# Mutations at the interface of a nanobody and a UPF0301 protein

A loop phenylalanine, set between a proline and a second phenylalanine, distinguishes the site considered here on the UPF0301 protein HMPREF9371_0259 from Neisseriaceae. The binder is a nanobody of 121 residues. Its structures and the effects of its mutations are all computed, and none is measured in an assay.

Target sequence: MLFIVSARKPNMNLSNHFLIAMPDMRDPFFSGSVVYVCDYSDEGATGVVINKPSPLPVRKVLESMQHRVPPYFAEGYVLVGGPVQTDRGFLLHTPAGSWKSSLAVNNEIALTSSDDILAHLEDEAQVHKALLFMGYSGWSPGQLEQELADNSWLTVPADLGIVFDLPHEARYDAAIKLLNIVPEQLGAGGHA

Starting nanobody: QVQLVESGGGMVQPGGSLRLSCAASGFTFSDSVMSWVRRAPGKGPEWVSTILPAGLWTSYAESVEGRFTISRDNAKNTLYLQMNSLKPEDTALYYCAKEEYDHYPRTPTYWGQGTQVTVSS

Backbone model:
């Protein structure tokens, strides 16, 4: 079930949610995207698109920085998280941990922009699962709420299996299926 | 203050090639998402291709994929469109566009004057 759009922005928190681009979105970059929202506040929002790969293999990035390549990055590509700061890398990972420049999404997940984490990618106690991004997506204060009011996005609480355990090609359809799991209906429980 | 100047258009036979250029000034080109958009006679604008600031991600309309290549040179503040295997339906006025993502609505804010491409059989 789509969350009914509410004008009550003080009580809405979209951190750890997916934004799923509506099929009729015509934005050159965001069309067809799934965004994982990392931060949502009165100052705007930050997220990463989780289903748009770049041609840059993660293995090559890590090897060029003289870091070991964990098995989960052996064949993966750096994802394009958004159009902002596309020359900078960001790691979405679990557990959240304690790194030099890290934004905790919640107590399980963080987005880290400092390179100290890269030396620890094979330490399963410190980094269990991760995705590497170039760039991020940002919304100015009020912007995301206006895009939601215009029906540009569907929202649903994120499923970490979709984020970390599915290949990027499968993430859009899997996120859509989360909407179908939510009891749709107001009339479904009491009437046919 | 934002200025986008397209060039490189002209007449070409079907199957031919052209390379369009767009000189950009008045903004930080290396931080901007850039697109090519075309307008055929009697039709509205049609998105052709987009490239992100670092140049590592590109996307194309289905009608041009495999034939056109978008690129950028951030040191020269220049956007390019290499057009190969041109068809009569590629005839259009081609515009360079600067995309804006930090405002509402999410539409291109700035366009160049356009450069004419004519593919005649």
């Amino acid at each position: 079930m789509l969350f009914i759009v509410s004008a009550r922005k003080p009580n809405m928190n979209l951190s750890n949610h997916f934004l799923i681009a509506m099929p009729d979105m015509r934005d050159p970059f965001f069309s067809g995207s799934v965004v994982y929202v990392c931060d949502y506040s009165d100052e705007g929002a930050t997220g990463v698109v989780i289903n748009k790969p770049s041609p840059l293999p993660v293995r090559k990035v890590l090897e060029s920085m003289q870091h070991r390549v964990p098995p989960y990055f052996a064949e993966g590509y750096v994802l394009v998280g958004g159009p902002v700061q596309t020359d900078r890398g960001f790691l979405l990972h679990t557990p959240a941990g304690s790194w030099k420049s890290s934004l905790a999404v919640n107590n399980e997940i963080a987005l880290t922009s400092s390179d100290d984490i890269l030396a620890h990618l094979e330490d399963e106690a410190q980094v269990h699962k991760a995705l590497l991004f170039m760039g991020y997506s940002g919304w100015s204060p009020g912007q995301l709420e206006q895009e939601l009011a215009d029906n540009s996005w569907l929202t649903v609480p994120a499923d970490l299996g979709i984020v970390f355990d599915l290949p990027h090609e499968a993430r859009y359809d899997a996120a859509i299926k989360l909407l179908n799991i939510v009891p749709e209906q107001l009339g479904a429980g009491g009437h046919a | 203050q934002v200025q986008l100047v397209e060039s490189g258009g002209g007449m070409v036979q079907p199957g031919g090639s052209l390379r369009l250029s767009c000189a950009a000034s008045g903004f930080t080109f290396s931080d901007s998402v850039m697109s090519w958009v075309r307008r055929a006679p009697g039709k509205g604008p049609e998105w052709v291709s987009t490239i992100l600031p670092a140049g590592l991600w590109t996307s194309y309309a289905e009608s041009v994929e495999g034939r056109f290549t978008i690129s950028r040179d951030n040191a020269k503040n220049t956007l390019y469109l290499q057009m190969n295997s041109l068809k009569p339906e590629d005839t259009a006025l081609y515009y360079c566009a600067k995309e804006e993502y930090d405002h509402y609505p999410r539409t291109p804010t700035y366009w160049g004057q356009g450069t004419q491409v004519t593919v005649s059989s």

In the starting model, the binder's framework residue W47 and CDR2 residue T50 rest on target P28, while L52 and W57 cover target F29 and V80. Binder P53 and A54 meet target T86, and binder L56 touches target M134. In CDR3, Y101 lies against target D27, F30 and P83, and D102 makes a backbone hydrogen bond to target S140. Y104 and R106 reach a helical stretch of the target bearing the acidic E147 and D150.

## D31N/A54S/P108T

After D31N/A54S/P108T, the binder is predicted to bind more tightly. In CDR2, A54 lies against target T86 and makes a backbone hydrogen bond to it, whereas serine only grazes target T86 and M134. Binder P53 also leaves that threonine, and R106 gains contact with target W139. Positions 31 in CDR1 and 108 in CDR3 make no lasting contact before or after. These contacts do not explain the gain, and all three mutations are carried forward together.

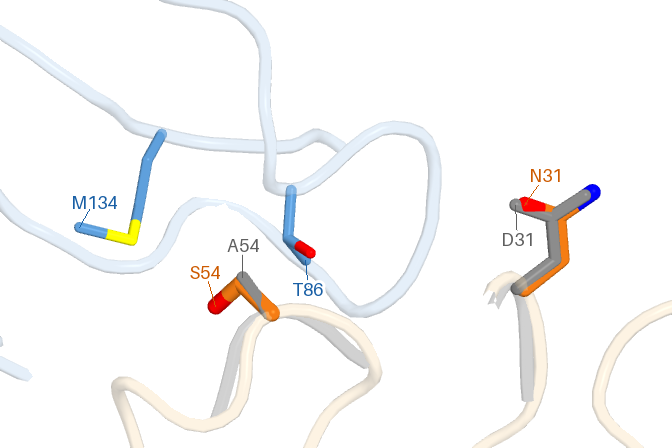
A54S and D31N are shown with target T86 and M134, with old side chains in gray, new ones in orange and target residues in blue. In every panel, a dashed line is a polar contact in that particular model; a bond that most other predictions lack is treated as absent in the text.

## S54H/W57Q/D102V

For binding to the target, S54H/W57Q/D102V is predicted to be very harmful. The variant cannot be placed reliably, so its contacts are unknown. Glutamine lacks the broad ring that W57 lays on target F29 and V80, a plausible cause. Histidine at 54 may contribute, as may valine at 102, where the backbone bonds to target S140.

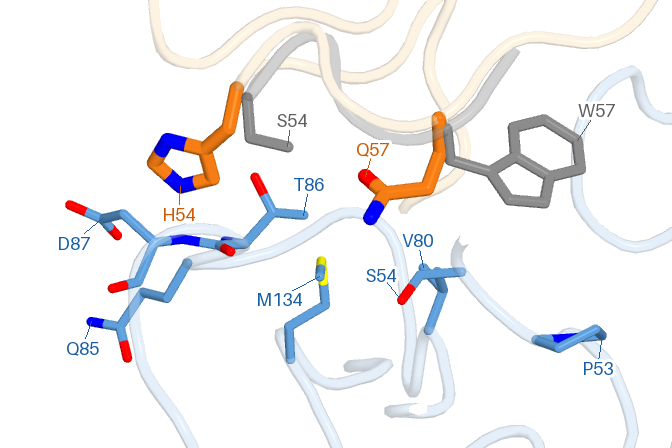
W57Q and S54H are overlaid on the earlier pose, with target residues including V80, T86 and M134.

## L52E/Y101N/Y104L

The L52E/Y101N/Y104L variant's predicted affinity is far lower than that of the best design so far. No dependable pose emerges. Glutamate puts a charge where L52 meets the nonpolar target F29, and CDR3 loses the tyrosines that hydrogen-bond to target D27 and D150. Any of these changes could account for the loss.

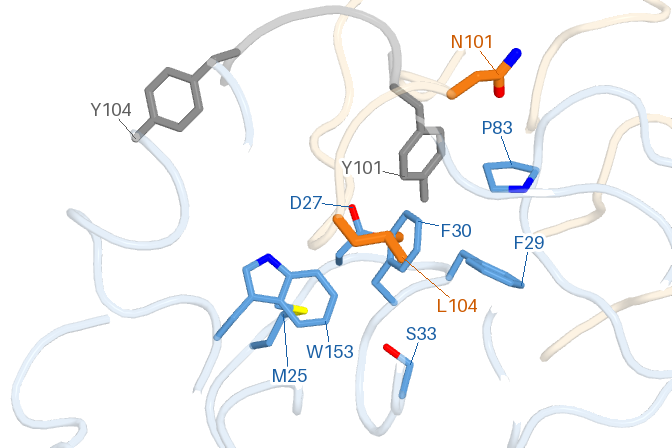
Y104L and Y101N are overlaid on the earlier pose, with target D27, F29, F30 and P83.

## L52V/R106Y

After L52V/R106Y, the binder is expected to bind much more loosely, and its placement becomes uncertain. Valine may be too short to reach target F29 as leucine does. In CDR3, R106 lies on target F30 and W139, bonds to the backbone of target G138 and forms a salt bridge with target E147. Tyrosine cannot supply that charge, although the two mutations' effects are not separable here.

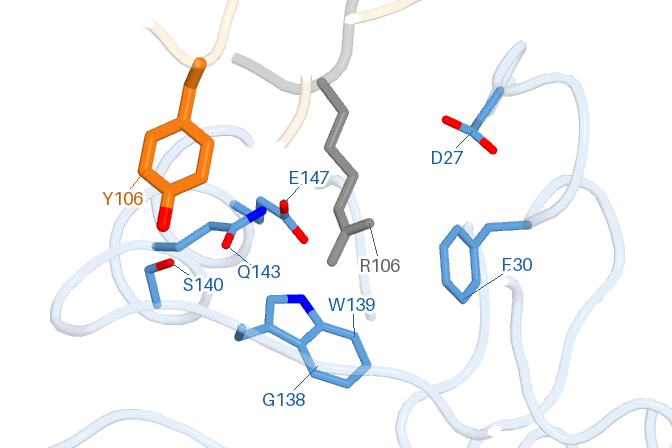
R106Y is overlaid on the earlier pose, with target F30, G138, W139 and E147.

## E99W

For binding, E99W is computed to be harmful. In the best design so far, E99 of CDR3 touches target P28. The much larger tryptophan may not fit beside that proline, but there is no trustworthy pose to confirm this.

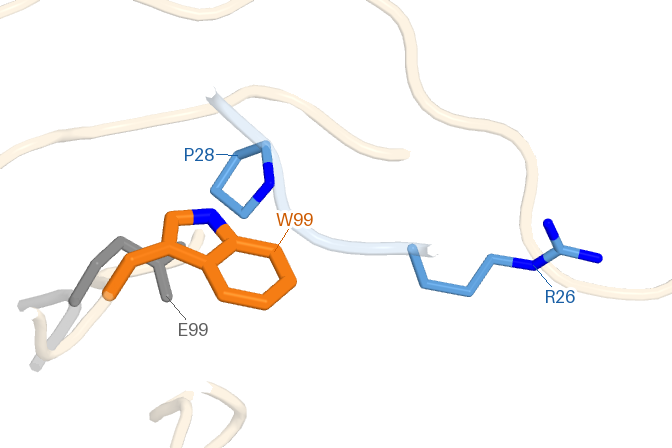
E99W is shown with target R26 and P28.

## W57F/Y101F

The modelled affinity of W57F/Y101F is far lower than that of the best design so far. Both positions remain aromatic, yet the binding mode is unresolved. Phenylalanine at 57 offers less surface to target F29 and V80, and at 101 it lacks the hydroxyl for hydrogen bonding to target D27. Aromatic character alone appears insufficient at one or both positions.

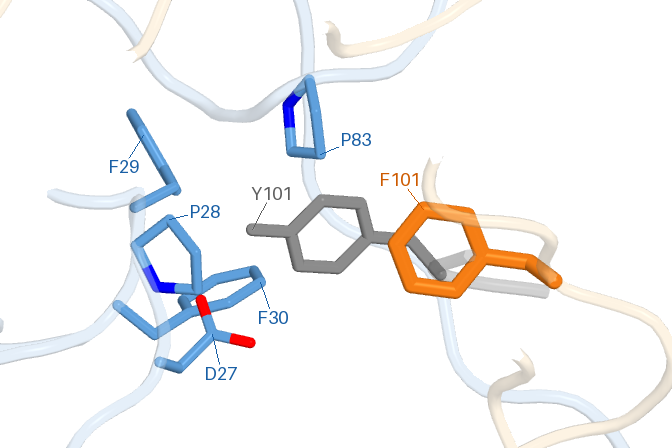
Y101F is overlaid on the earlier pose, with target D27, F29, F30 and P83.

## L52I

After L52I, the binder is predicted to bind far more loosely. Leucine rests on target F29, while the isoleucine variant has no reliable placement. The two side chains match in size and are both hydrophobic, but isoleucine branches nearer the backbone. This suggests that shape matters at this CDR2 position, which would also fit the variant containing the similarly branched valine.

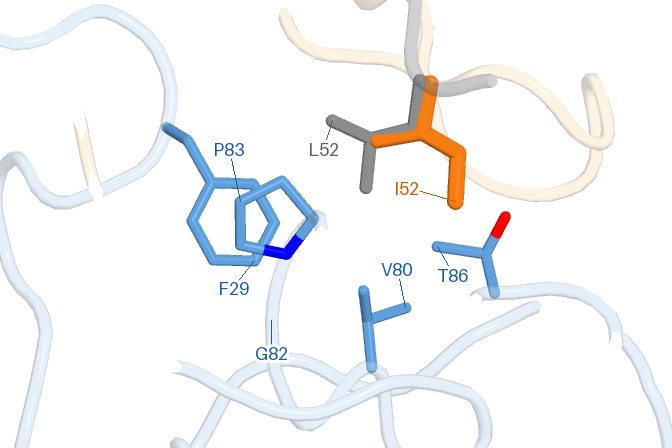
L52I is shown with target F29, V80, P83 and T86.

## S54N

For binding to the target, S54N is predicted to be beneficial. Where serine only brushes the surface, asparagine settles against target T86, forming hydrogen bonds through its own backbone and to the threonine's backbone. Its longer reach and amide group probably suit this polar loop. The gain comes although D102 loses its bond to target S140 and R106 loses contact with target G138 and W139. N54 is carried forward.

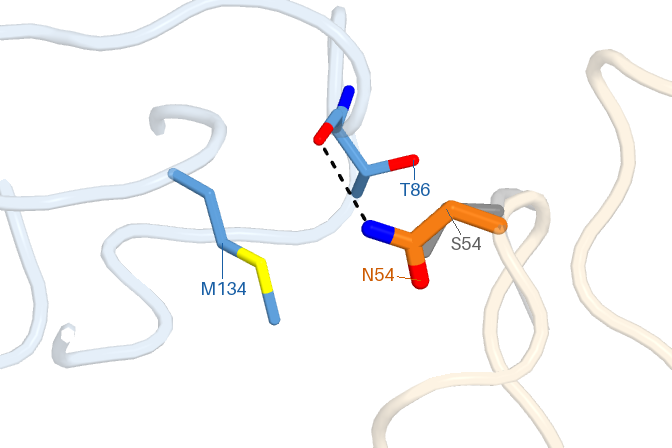
S54N is shown with target T86 and M134.

## H103K/T108P

The H103K/T108P variant's computed affinity is higher than that of the best design so far. H103 has no persistent contact, whereas K103 makes a backbone hydrogen bond to target Q143, and D102 regains its bond to target S140. Position 108 returns to proline, still without a stable contact. Since both gained bonds involve backbone, CDR3 may simply sit better. Neither mutation can be credited alone, and both are kept.

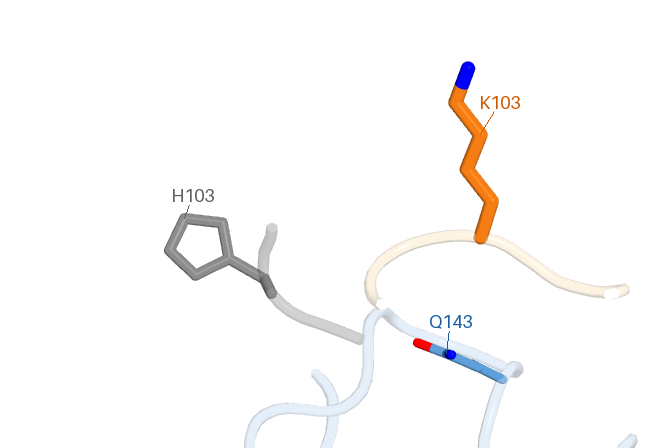
H103K is shown with target Q143, with the old binder overlaid on the new pose.

## P53E/N54L

After P53E/N54L, the binder is expected to bind much more weakly. Both original residues lie against target T86, and the variant's own contacts cannot be assigned. Replacing proline may loosen the CDR2 turn, while leucine has no amide with which to bond to the target backbone.

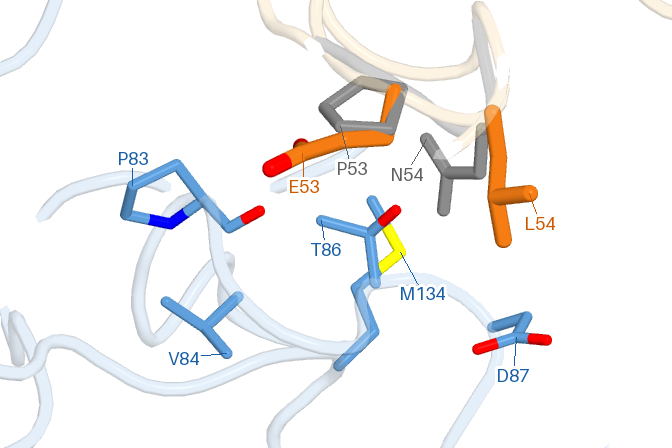
N54L and P53E are overlaid on the earlier pose, with target P83, T86, D87 and M134.

## N54W/Y101V/R106Y

For binding, N54W/Y101V/R106Y is modelled as severely harmful, leaving no credible pose. It replaces the side chains that make polar contacts with target T86, D27 and E147, respectively. With CDR2 and CDR3 altered together, the loss cannot be traced to one position.

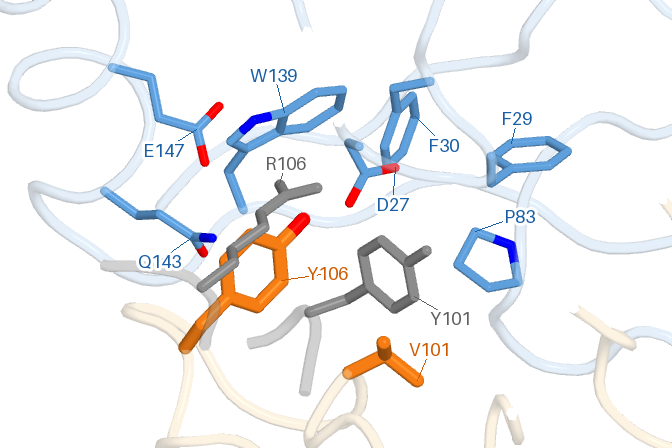
Y101V and R106Y are overlaid on the earlier pose, with target D27, F30, P83 and E147.

## R106L

The R106L variant's predicted affinity is far below that of the best design so far. Leucine touches target M25 and D27, giving up arginine's contact with target F30 and its salt bridge to target E147. Y101 also loses its backbone bond to target Q143, and Y104 its contact with target Q146. Arginine therefore appears to hold CDR3 against the helical part of the site in a way that a shorter, uncharged side chain cannot.

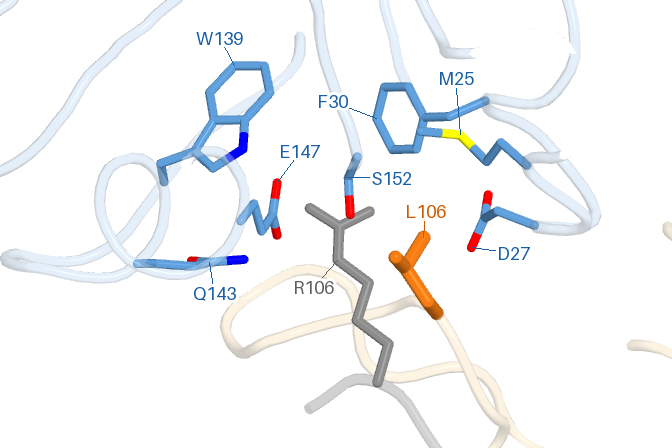
R106L is shown with target M25, D27, F30 and E147.

## W57E

After W57E, the binder is predicted to bind far more loosely. A charged carboxylate replaces the indole ring that covers target F29 and V80, and no clear pose remains. The likely reason is lost nonpolar coverage, consistent with the variants carrying glutamine or the smaller phenylalanine here.

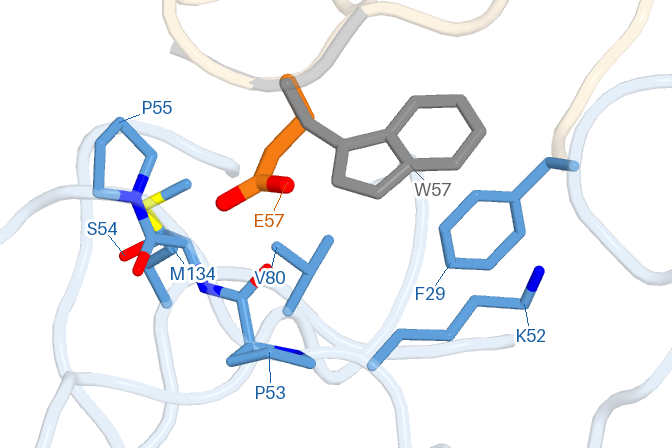
W57E is overlaid on the earlier pose, with target residues including F29, V80 and M134.

## T50Y

For binding to the target, T50Y is computed to be very harmful. The compact threonine sits against target P28, beside the binder's W47. Tyrosine probably crowds this contact, although the variant's placement is too uncertain to show a clash.

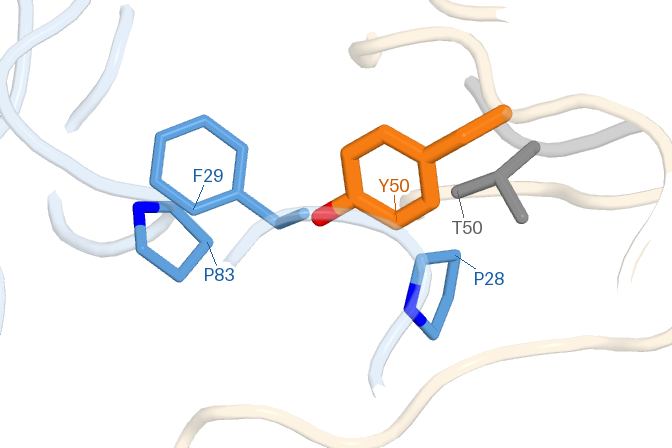
T50Y is shown with target P28, F29 and P83.

## K103N/R106S

The expected affinity of K103N/R106S is much lower than that of the best design so far, and its pose is undetermined. Serine has neither the length to cover target F30 nor the charge to pair with target E147. Asparagine at 103 could in principle retain the backbone bond to target Q143, but its effect is not isolated.

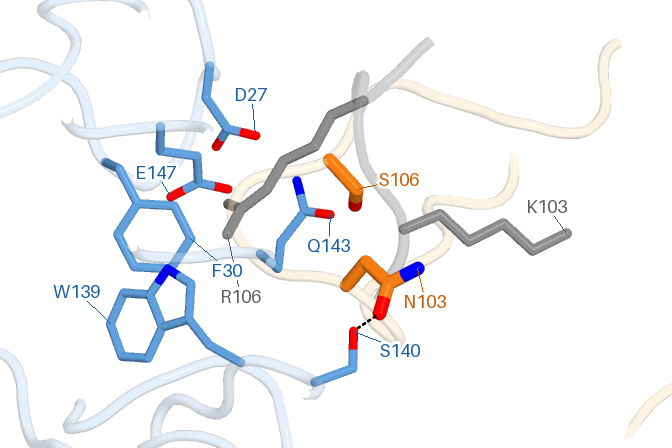
R106S and K103N are shown with target F30, Q143 and E147.

## R106P

After R106P, the binder is modelled as binding far more loosely, with no reliable position on the target. Proline removes the charge that pairs with target E147 and may also distort CDR3. Loss of that charge is common to tyrosine, leucine, serine and proline at this position, making it a plausible shared cause.

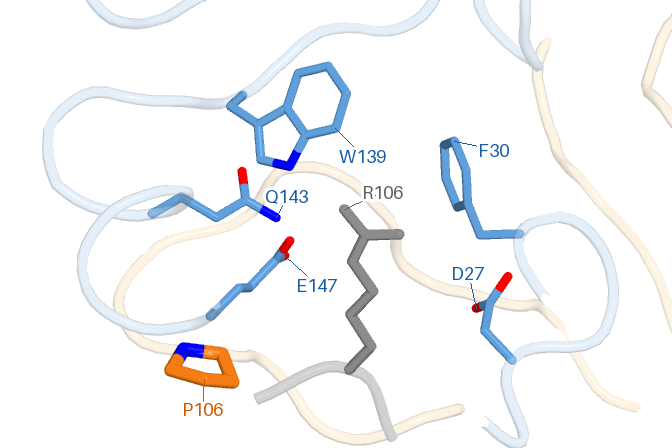
R106P is overlaid on the earlier pose, with target F30, W139 and E147.

## D31N/A54N/H103K

The best design overall is the one reached with H103K/T108P, and it differs from the start by D31N/A54N/H103K. It is predicted to bind far better than the starting nanobody, although its interface is modelled with only moderate confidence.

Final nanobody: QVQLVESGGGMVQPGGSLRLSCAASGFTFSNSVMSWVRRAPGKGPEWVSTILPNGLWTSYAESVEGRFTISRDNAKNTLYLQMNSLKPEDTALYYCAKEEYDKYPRTPTYWGQGTQVTVSS

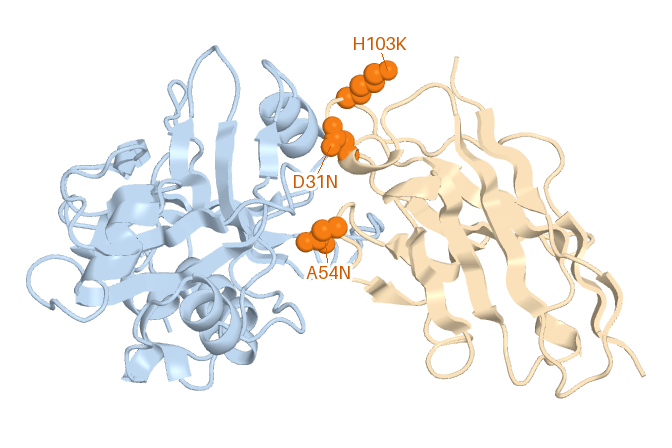
The final complex shows the target in pale blue and the binder in pale orange, with side chains that differ from the start as orange spheres.

## What the target wants from a binder

The predictions favor closely fitted nonpolar side chains around target F29: leucine at binder position 52 and tryptophan at 57, with a compact threonine at 50 against target P28. At target T86 they favor a hydrogen-bonding asparagine at 54, next to the binder's P53.

In CDR3, the clearest preference is for arginine at 106, spanning target F30 and E147. Tyrosines at 101 and 104 pair with target D27 and D150, and the backbone at 102 and 103 bonds to target S140 and Q143, although these four positions are varied only in combination with others.

The predictions disfavor bulky aromatics at binder positions 50 and 99, branching near the backbone at 52, a negative charge at 57, and every tested replacement of R106. Even a conservative exchange such as leucine to isoleucine can carry a large predicted cost.